# Side-chain changes in a nanobody against a Pseudomonas DUF6957 protein

The nanobody covered a surface of the Pseudomonas DUF6957 family protein made largely of loops, with contributions from helices and strands. This surface mixed aromatic and aliphatic side chains with hydroxyls and accessible backbone groups.

Target sequence: MAAKTFPGKAFCVVKQWILIDLTVTPVEREKLTSLGLLPMTLFAHEIVLDSKGRFQSGMWVRSNFGKSFTEDYMFETKSTVYLLWGSGLRKEASIGAAFSMKAA

Starting nanobody: QVQLVESGGGLVQAGGSLRLSCAASESISDFNFMGWFRQAPGPEREFVATIEWPLGSTYYRNSVKGRFTISRDNAKNTVYLQMNNMKPEDTAVYYCAARDDDVSPSSELYQYWGQGTQVTVSS

Computed backbone of the complex, before any changes:
Amino acid sequence: MAAKTFPGKAFCVVKQWILIDLTVTPVEREKLTSLGLLPMTLFAHEIVLDSKGRFQSGMWVRSNFGKSFTEDYMFETKSTVYLLWGSGLRKEASIGAAFSMKAA
Amino acid sequence: QVQLVESGGGLVQAGGSLRLSCAASESISDFNFMGWFRQAPGPEREFVATIEWPLGSTYYRNSVKGRFTISRDNAKNTVYLQMNNMKPEDTAVYYCAARDDDVSPSSELYQYWGQGTQVTVSS
Repeated sequence: MAAKTFPGKAFCVVKQWILIDLTVTPVEREKLTSLGLLPMTLFAHEIVLDSKGRFQSGMWVRSNFGKSFTEDYMFETKSTVYLLWGSGLRKEASIGAAFSMKAA
Repeated sequence: QVQLVESGGGLVQAGGSLRLSCAASESISDFNFMGWFRQAPGPEREFVATIEWPLGSTYYRNSVKGRFTISRDNAKNTVYLQMNNMKPEDTAVYYCAARDDDVSPSSELYQYWGQGTQVTVSS
């Protein structure tokens, strides 16, 4: 079903996932919305399967901004639909913390 | 086939200013983050500054906050680093970097890198 909803896009099944709500201003939220983006990103401790072989199973993954989050398990980014397996966490963080910037 | 080309490096006296440019071969609106790293004589390339798109948020290494400013010009496909009140410790090769995708240990945190431009601050 995900392949029909997101034709041509890679799919990545992940476990031990964390959805991150990004701390943004109302103006920033409005800008993201105008570009079809969410103030959200994903970190997952374990990739189970990446449909296009870009990411190695067993390793972690950190996404860019999300484009959609549907059915409580399909988190879409520019390149990937993440299929959220099992239970996970939902946290808030700054953009810098979520993207692991070395801003010291 | 993304290419990043740095320019604007050179010799400057302590307290002086330089402006680095990083021209991209593709639209920089495709890059979620662009930024600058530097490598002095020593083992590690260190983070200097980065700018996020589409929100324009900026992030700086603590030792350059208040002295360096990163900015972007999407029309010119260029990112700038304005370096003011420069110190000898800022002497390094400065590298431009860009990121456009989700990342994993089997991939780089920044996917595209320039060749670097030398900045030398004399005392």

Every structure and binding effect described here was computed, not measured. Numbering runs sequentially along each chain, without an antibody scheme. Each candidate was built from, and compared with, the best design so far, called the reference.

## p.Asn32Phe

With p.Asn32Phe in CDR1, predicted binding stayed about the same, and the change was not kept. Asparagine had rested against target Asn64, while phenylalanine also reached Phe65 and Lys78. Touching more surface brought no evident benefit.

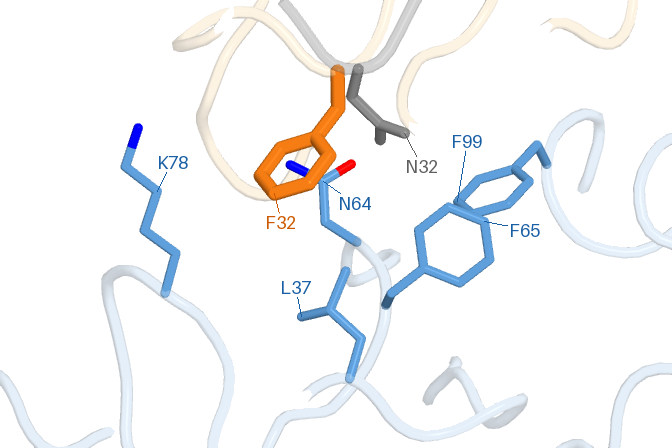
The p.Asn32Phe change, with the old side chain gray, the new one orange, and target residues including Asn64, Phe65 and Lys78 blue. Throughout, dashed lines are the polar contacts of just the one model drawn; the discussion ignores those that don't recur across predictions.

## p.Tyr59Asp

The CDR2 change p.Tyr59Asp made little difference to predicted binding, so the reference stood. Tyrosine had lain against target Gly96, whereas aspartate found no lasting partner, suggesting that this contact was dispensable.

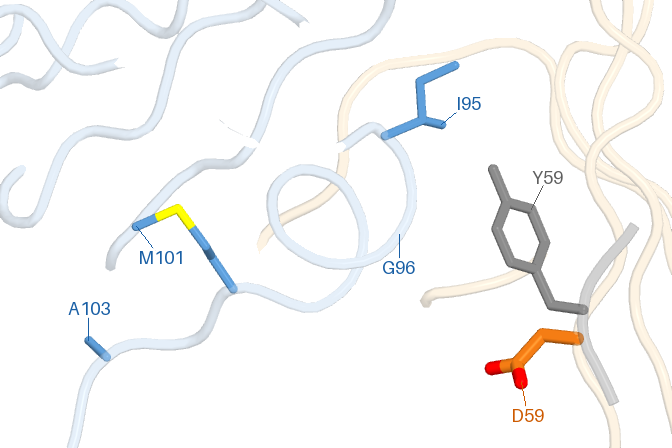
The p.Tyr59Asp site with target Ile95, Gly96 and Met101.

## p.Phe33Trp/p.Asp102His

The candidate carrying p.Phe33Trp/p.Asp102His was predicted to bind more weakly and was dropped. In the reference, CDR1 Phe33 touched target Phe99, and CDR3 Asp102 hydrogen-bonded to target Thr77, Ser79, Tyr82 and the Asn64 backbone. The candidate could not be placed reliably on the target, and neither change could be blamed individually.

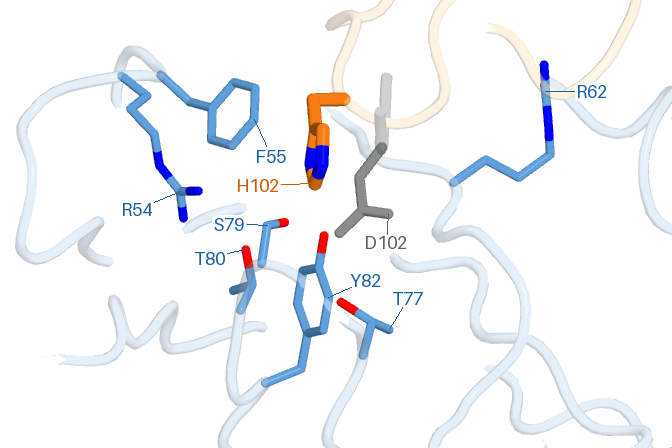
The p.Asp102His change with target Thr77, Ser79 and Tyr82.

## p.Asn32Leu/p.Pro105Ser

With p.Asn32Leu/p.Pro105Ser, the nanobody was predicted to bind more tightly, and both changes were carried forward. Leucine kept the contact with target Asn64 and added Phe65 and Phe99, suitable partners for a nonpolar side chain. In CDR3, serine stayed against target Met59 and Trp60, as proline had, but also hydrogen-bonded to the Trp60 backbone through its own backbone and side chain.

Proline lacks both an amide hydrogen and a hydroxyl, so serine plausibly suited this exposed backbone better. The gain, however, could only be assigned to the pair.

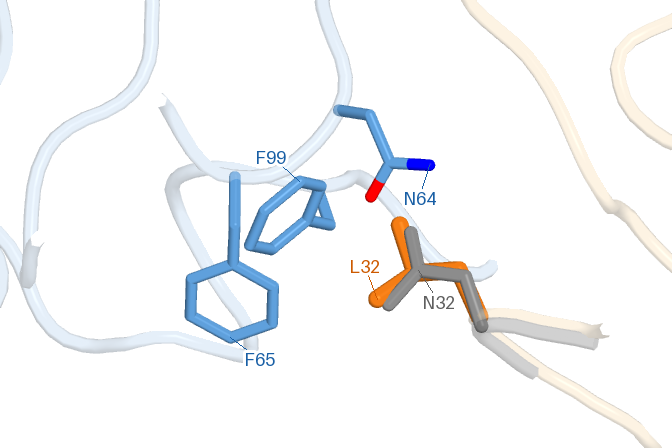
The p.Asn32Leu change beside target Asn64, Phe65 and Phe99.

## p.Ser57Leu

Predicted binding was essentially unchanged by p.Ser57Leu in CDR2, and serine stayed. Leucine settled against target Ile95, which serine had only grazed, but the added nonpolar contact gave no clear advantage.

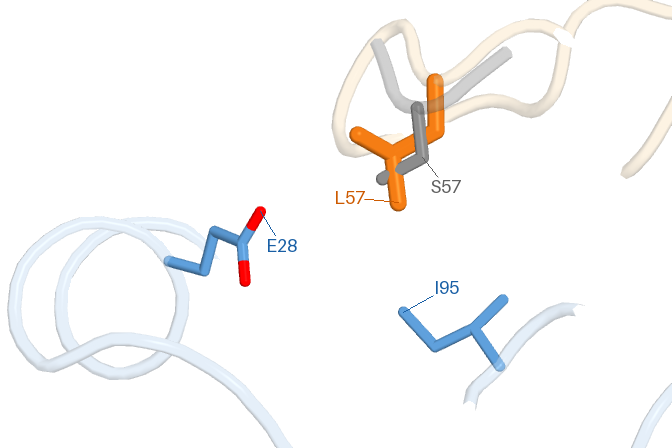
The p.Ser57Leu site with target Glu28 and Ile95.

## p.Glu52Leu

The p.Glu52Leu candidate was predicted to bind more tightly and became the reference. This CDR2 glutamate had only brushed target Phe65 in the preceding reference, whereas leucine nestled against both Phe65 and Ile95. The likely benefit was replacing a charge, which is costly to shield from water, with a hydrocarbon matching the patch.

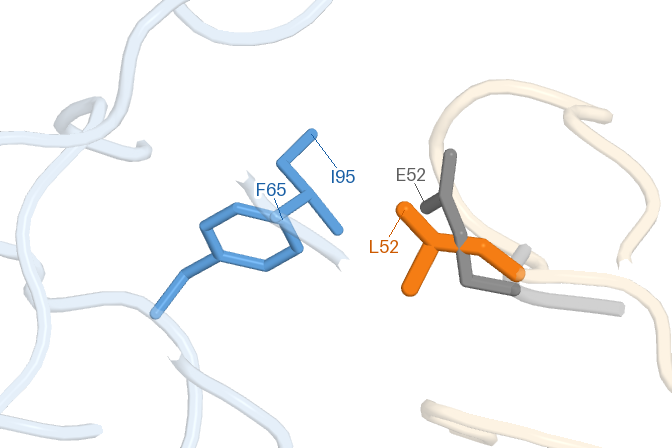
The p.Glu52Leu change next to target Phe65 and Ile95.

## p.Asp102Gly

After p.Asp102Gly, the nanobody was predicted to bind more weakly, so aspartate was retained. It had fitted against target Ser63, Thr77 and Tyr82, hydrogen-bonding to Thr77, Tyr82 and the Asn64 backbone. Glycine only skimmed the site. Removing the side chain probably left space unfilled and may have loosened CDR3.

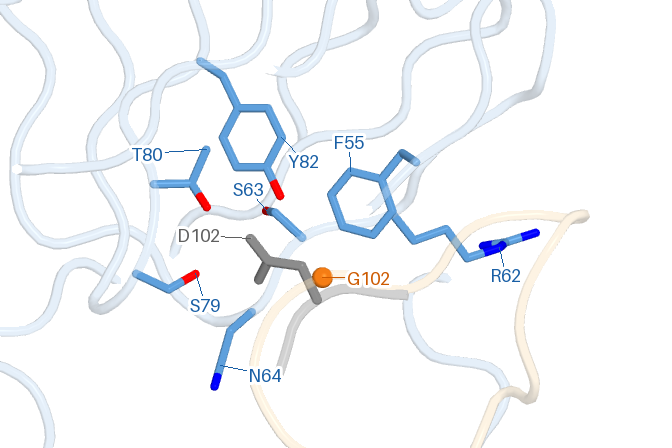
The p.Asp102Gly site with target Ser63, Asn64 and Tyr82.

## p.Asp30Gln

The CDR1 candidate p.Asp30Gln was predicted to bind more weakly and was set aside. Aspartate had made only glancing contact with target Lys78, while glutamine hydrogen-bonded to it through the binder's backbone. Losing a negative charge near lysine may have cost more than that bond returned.

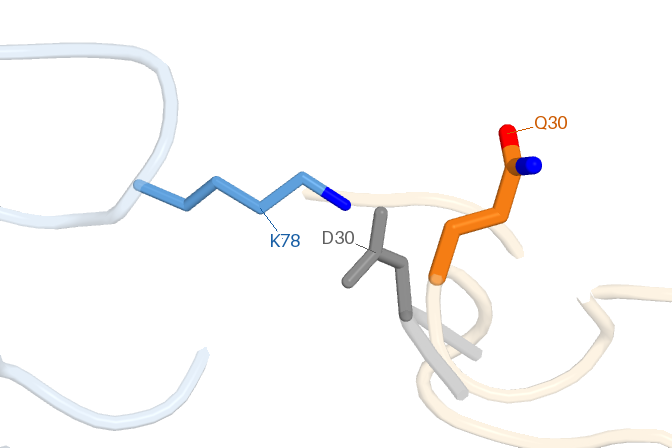
The p.Asp30Gln change beside target Lys78.

## p.Leu109Tyr

Introducing p.Leu109Tyr in CDR3 gave a candidate predicted to bind more tightly, which became the reference. Leucine had made no stable target contact. Tyrosine lay against target Ser100 and Ala103 and hydrogen-bonded to the Ser100 backbone, so its reach and hydroxyl probably both helped. Elsewhere, framework Phe37 gained contact with target Lys102 and Ala103, and binder Tyr110 bonded to the target Met101 backbone.

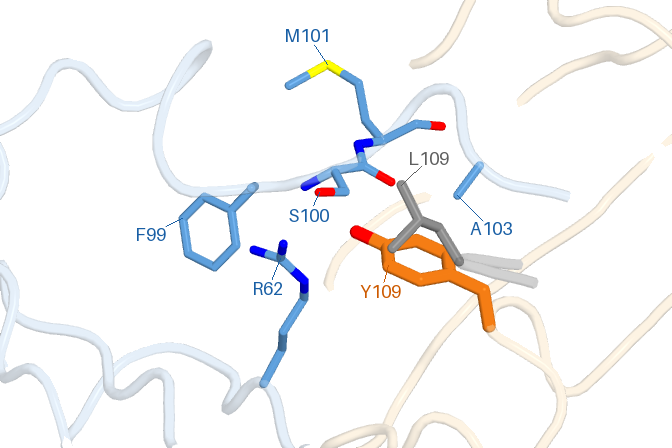
The p.Leu109Tyr change with target Ser100, Met101 and Ala103.

## p.Asp102His

Carrying p.Asp102His alone, the nanobody was predicted to bind far more weakly, and the change was discarded. Aspartate's hydrogen bonds to target Thr77, Ser79, Tyr82 and the Asn64 backbone gave way to a contact with Phe55. The rigid imidazole may have fitted poorly where the compact carboxylate had sat.

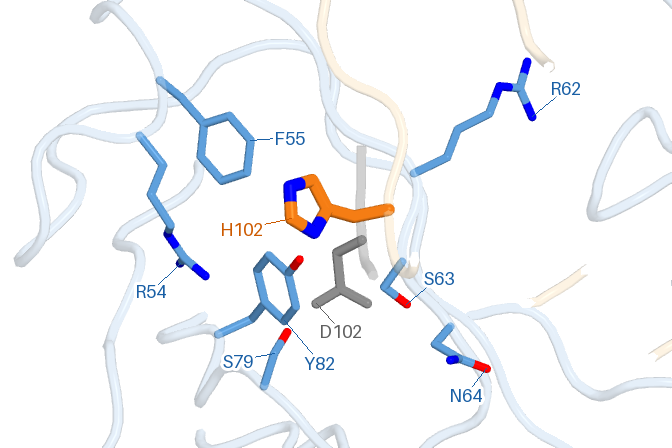
The p.Asp102His site with target Phe55, Asn64, Ser79 and Tyr82.

## p.Ser107Asn

No appreciable shift in predicted binding followed p.Ser107Asn, leaving the reference in place. This CDR3 serine had no persistent partner, and asparagine merely grazed target Arg54 and Phe55, consistent with a position at the rim.

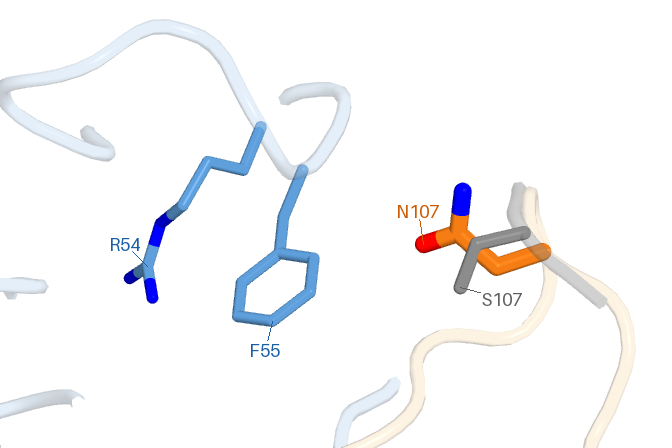
The p.Ser107Asn change near target Arg54 and Phe55.

## p.Leu55Gly/p.Ser104Tyr

The p.Leu55Gly/p.Ser104Tyr candidate was predicted to bind far more weakly and was not kept. CDR2 Leu55 had leaned on target helix residues Glu28, Lys31 and Leu32, and glycine lost that contact. CDR3 Ser104 had touched target Phe55 and hydrogen-bonded to the Trp60 backbone. Tyrosine contacted Phe55, Met59 and Val61 but lacked the bond. The nanobody also shifted on the target, and either change could have been responsible.

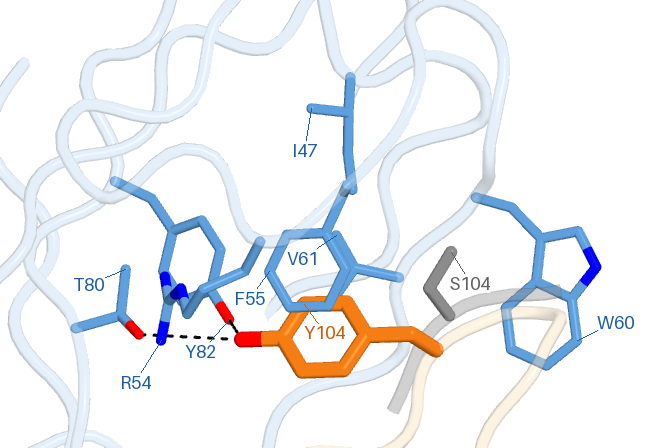
The p.Ser104Tyr change with target Phe55, Trp60 and Val61.

## p.Asp101Leu/p.Ser104Met

With p.Asp101Leu/p.Ser104Met in CDR3, the nanobody was predicted to bind far more weakly, so neither change was adopted. Leucine gave up aspartate's hydrogen bond to target Ser79 and scarcely reached Asn64. Methionine touched target Ile47, Phe55, Val61 and Tyr82 but lost serine's bond to Trp60. The added packing apparently could not replace the polar pairing, although the effects were not separated.

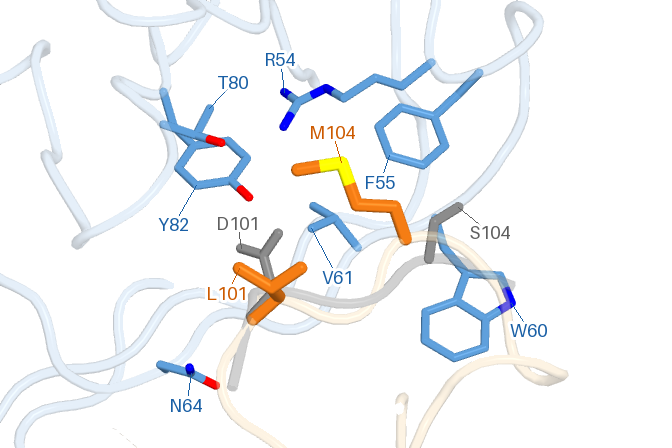
The p.Asp101Leu/p.Ser104Met changes with target Phe55, Trp60, Asn64 and Tyr82.

## p.Thr50Tyr

The CDR2 change p.Thr50Tyr produced a candidate predicted to bind far more weakly, and threonine remained. Threonine had sat against target Met101, while tyrosine instead hydrogen-bonded to the target Phe99 backbone. Binder Phe33 and Phe37 lost contact with target Met101 and Lys102, respectively, and binder Asp30 lost its salt bridge to target Lys78. Such scattered losses suggested that the large ring disturbed the overall fit.

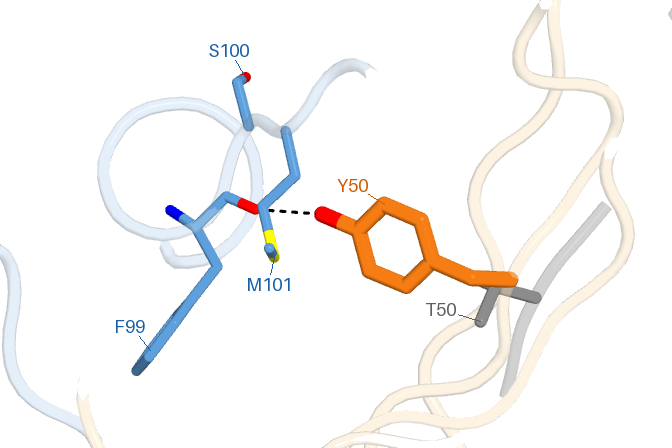
The p.Thr50Tyr site with target Phe99, Ser100 and Met101.

## p.Leu55His

The nanobody bearing p.Leu55His was predicted to bind far more weakly and was dropped. Histidine held none of leucine's contacts with target Glu28, Lys31 and Leu32, and neighboring binder Pro54 lost target Leu37. Leucine probably suited this helix because even glutamate and lysine offer hydrocarbon stems to rest against.

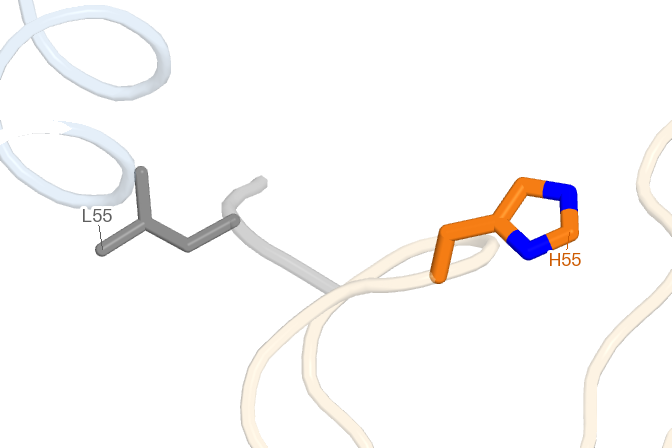
The p.Leu55His change, with the old binder overlaid on the new pose.

## p.Asp102Ile

The p.Asp102Ile candidate was predicted to bind about as tightly as the reference, which was retained. Isoleucine lost aspartate's hydrogen bonds and touched target Phe55, while binder Arg99 gained packing and a hydrogen bond with target Phe99. Those gains may have compensated. Still, histidine had also traded the bonds for Phe55 and fared far worse, so this position's contacts did not explain the difference.

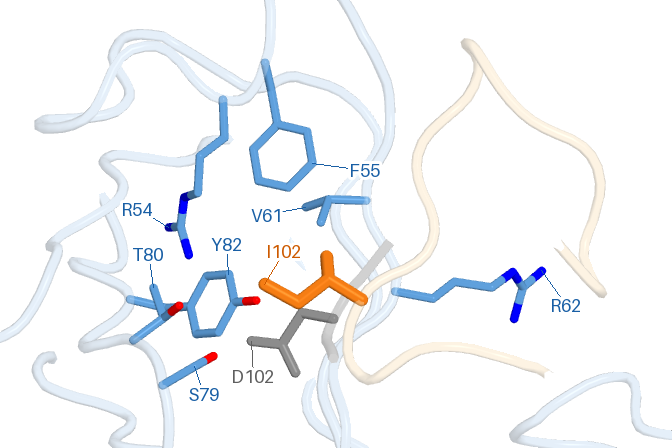
The p.Asp102Ile change with target Phe55, Ser79 and Tyr82.

## The resulting design and the target's preferences

The best design carried p.Asn32Leu/p.Glu52Leu/p.Pro105Ser/p.Leu109Tyr. It was predicted to bind far more tightly than the starting nanobody, with a confidently modelled interface.

Final sequence: QVQLVESGGGLVQAGGSLRLSCAASESISDFLFMGWFRQAPGPEREFVATILWPLGSTYYRNSVKGRFTISRDNAKNTVYLQMNNMKPEDTAVYYCAARDDDVSSSSEYYQYWGQGTQVTVSS

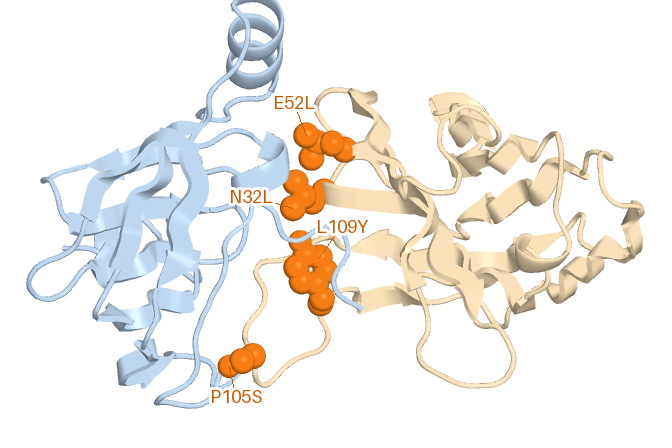
The whole final complex, with the target pale blue, the binder pale orange and the changed side chains as orange spheres.

The predictions favored nonpolar side chains facing target Phe65, Ile95 and Phe99, supplied by binder Leu32, Phe33 and Leu52, along with binder Leu55 on the target helix. Along accessible target backbone they favored hydrogen bonding: binder Ser104 and Ser105 paired with target Trp60, and the longer Tyr109 reached target Ser100. Binder Leu32 and Ser105 were supported only jointly, and Asp101 and Ser104 were only replaced alongside other changes.

Aspartate suited binder position 30, near target Lys78, and position 102, among the target's hydroxyls, although isoleucine showed that the latter's hydrogen bonds were not indispensable. The predictions disfavored glycine or histidine at binder position 102, histidine at 55, glutamine at 30 and a bulky tyrosine at 50. Extra contact alone was an unreliable guide to tighter predicted binding.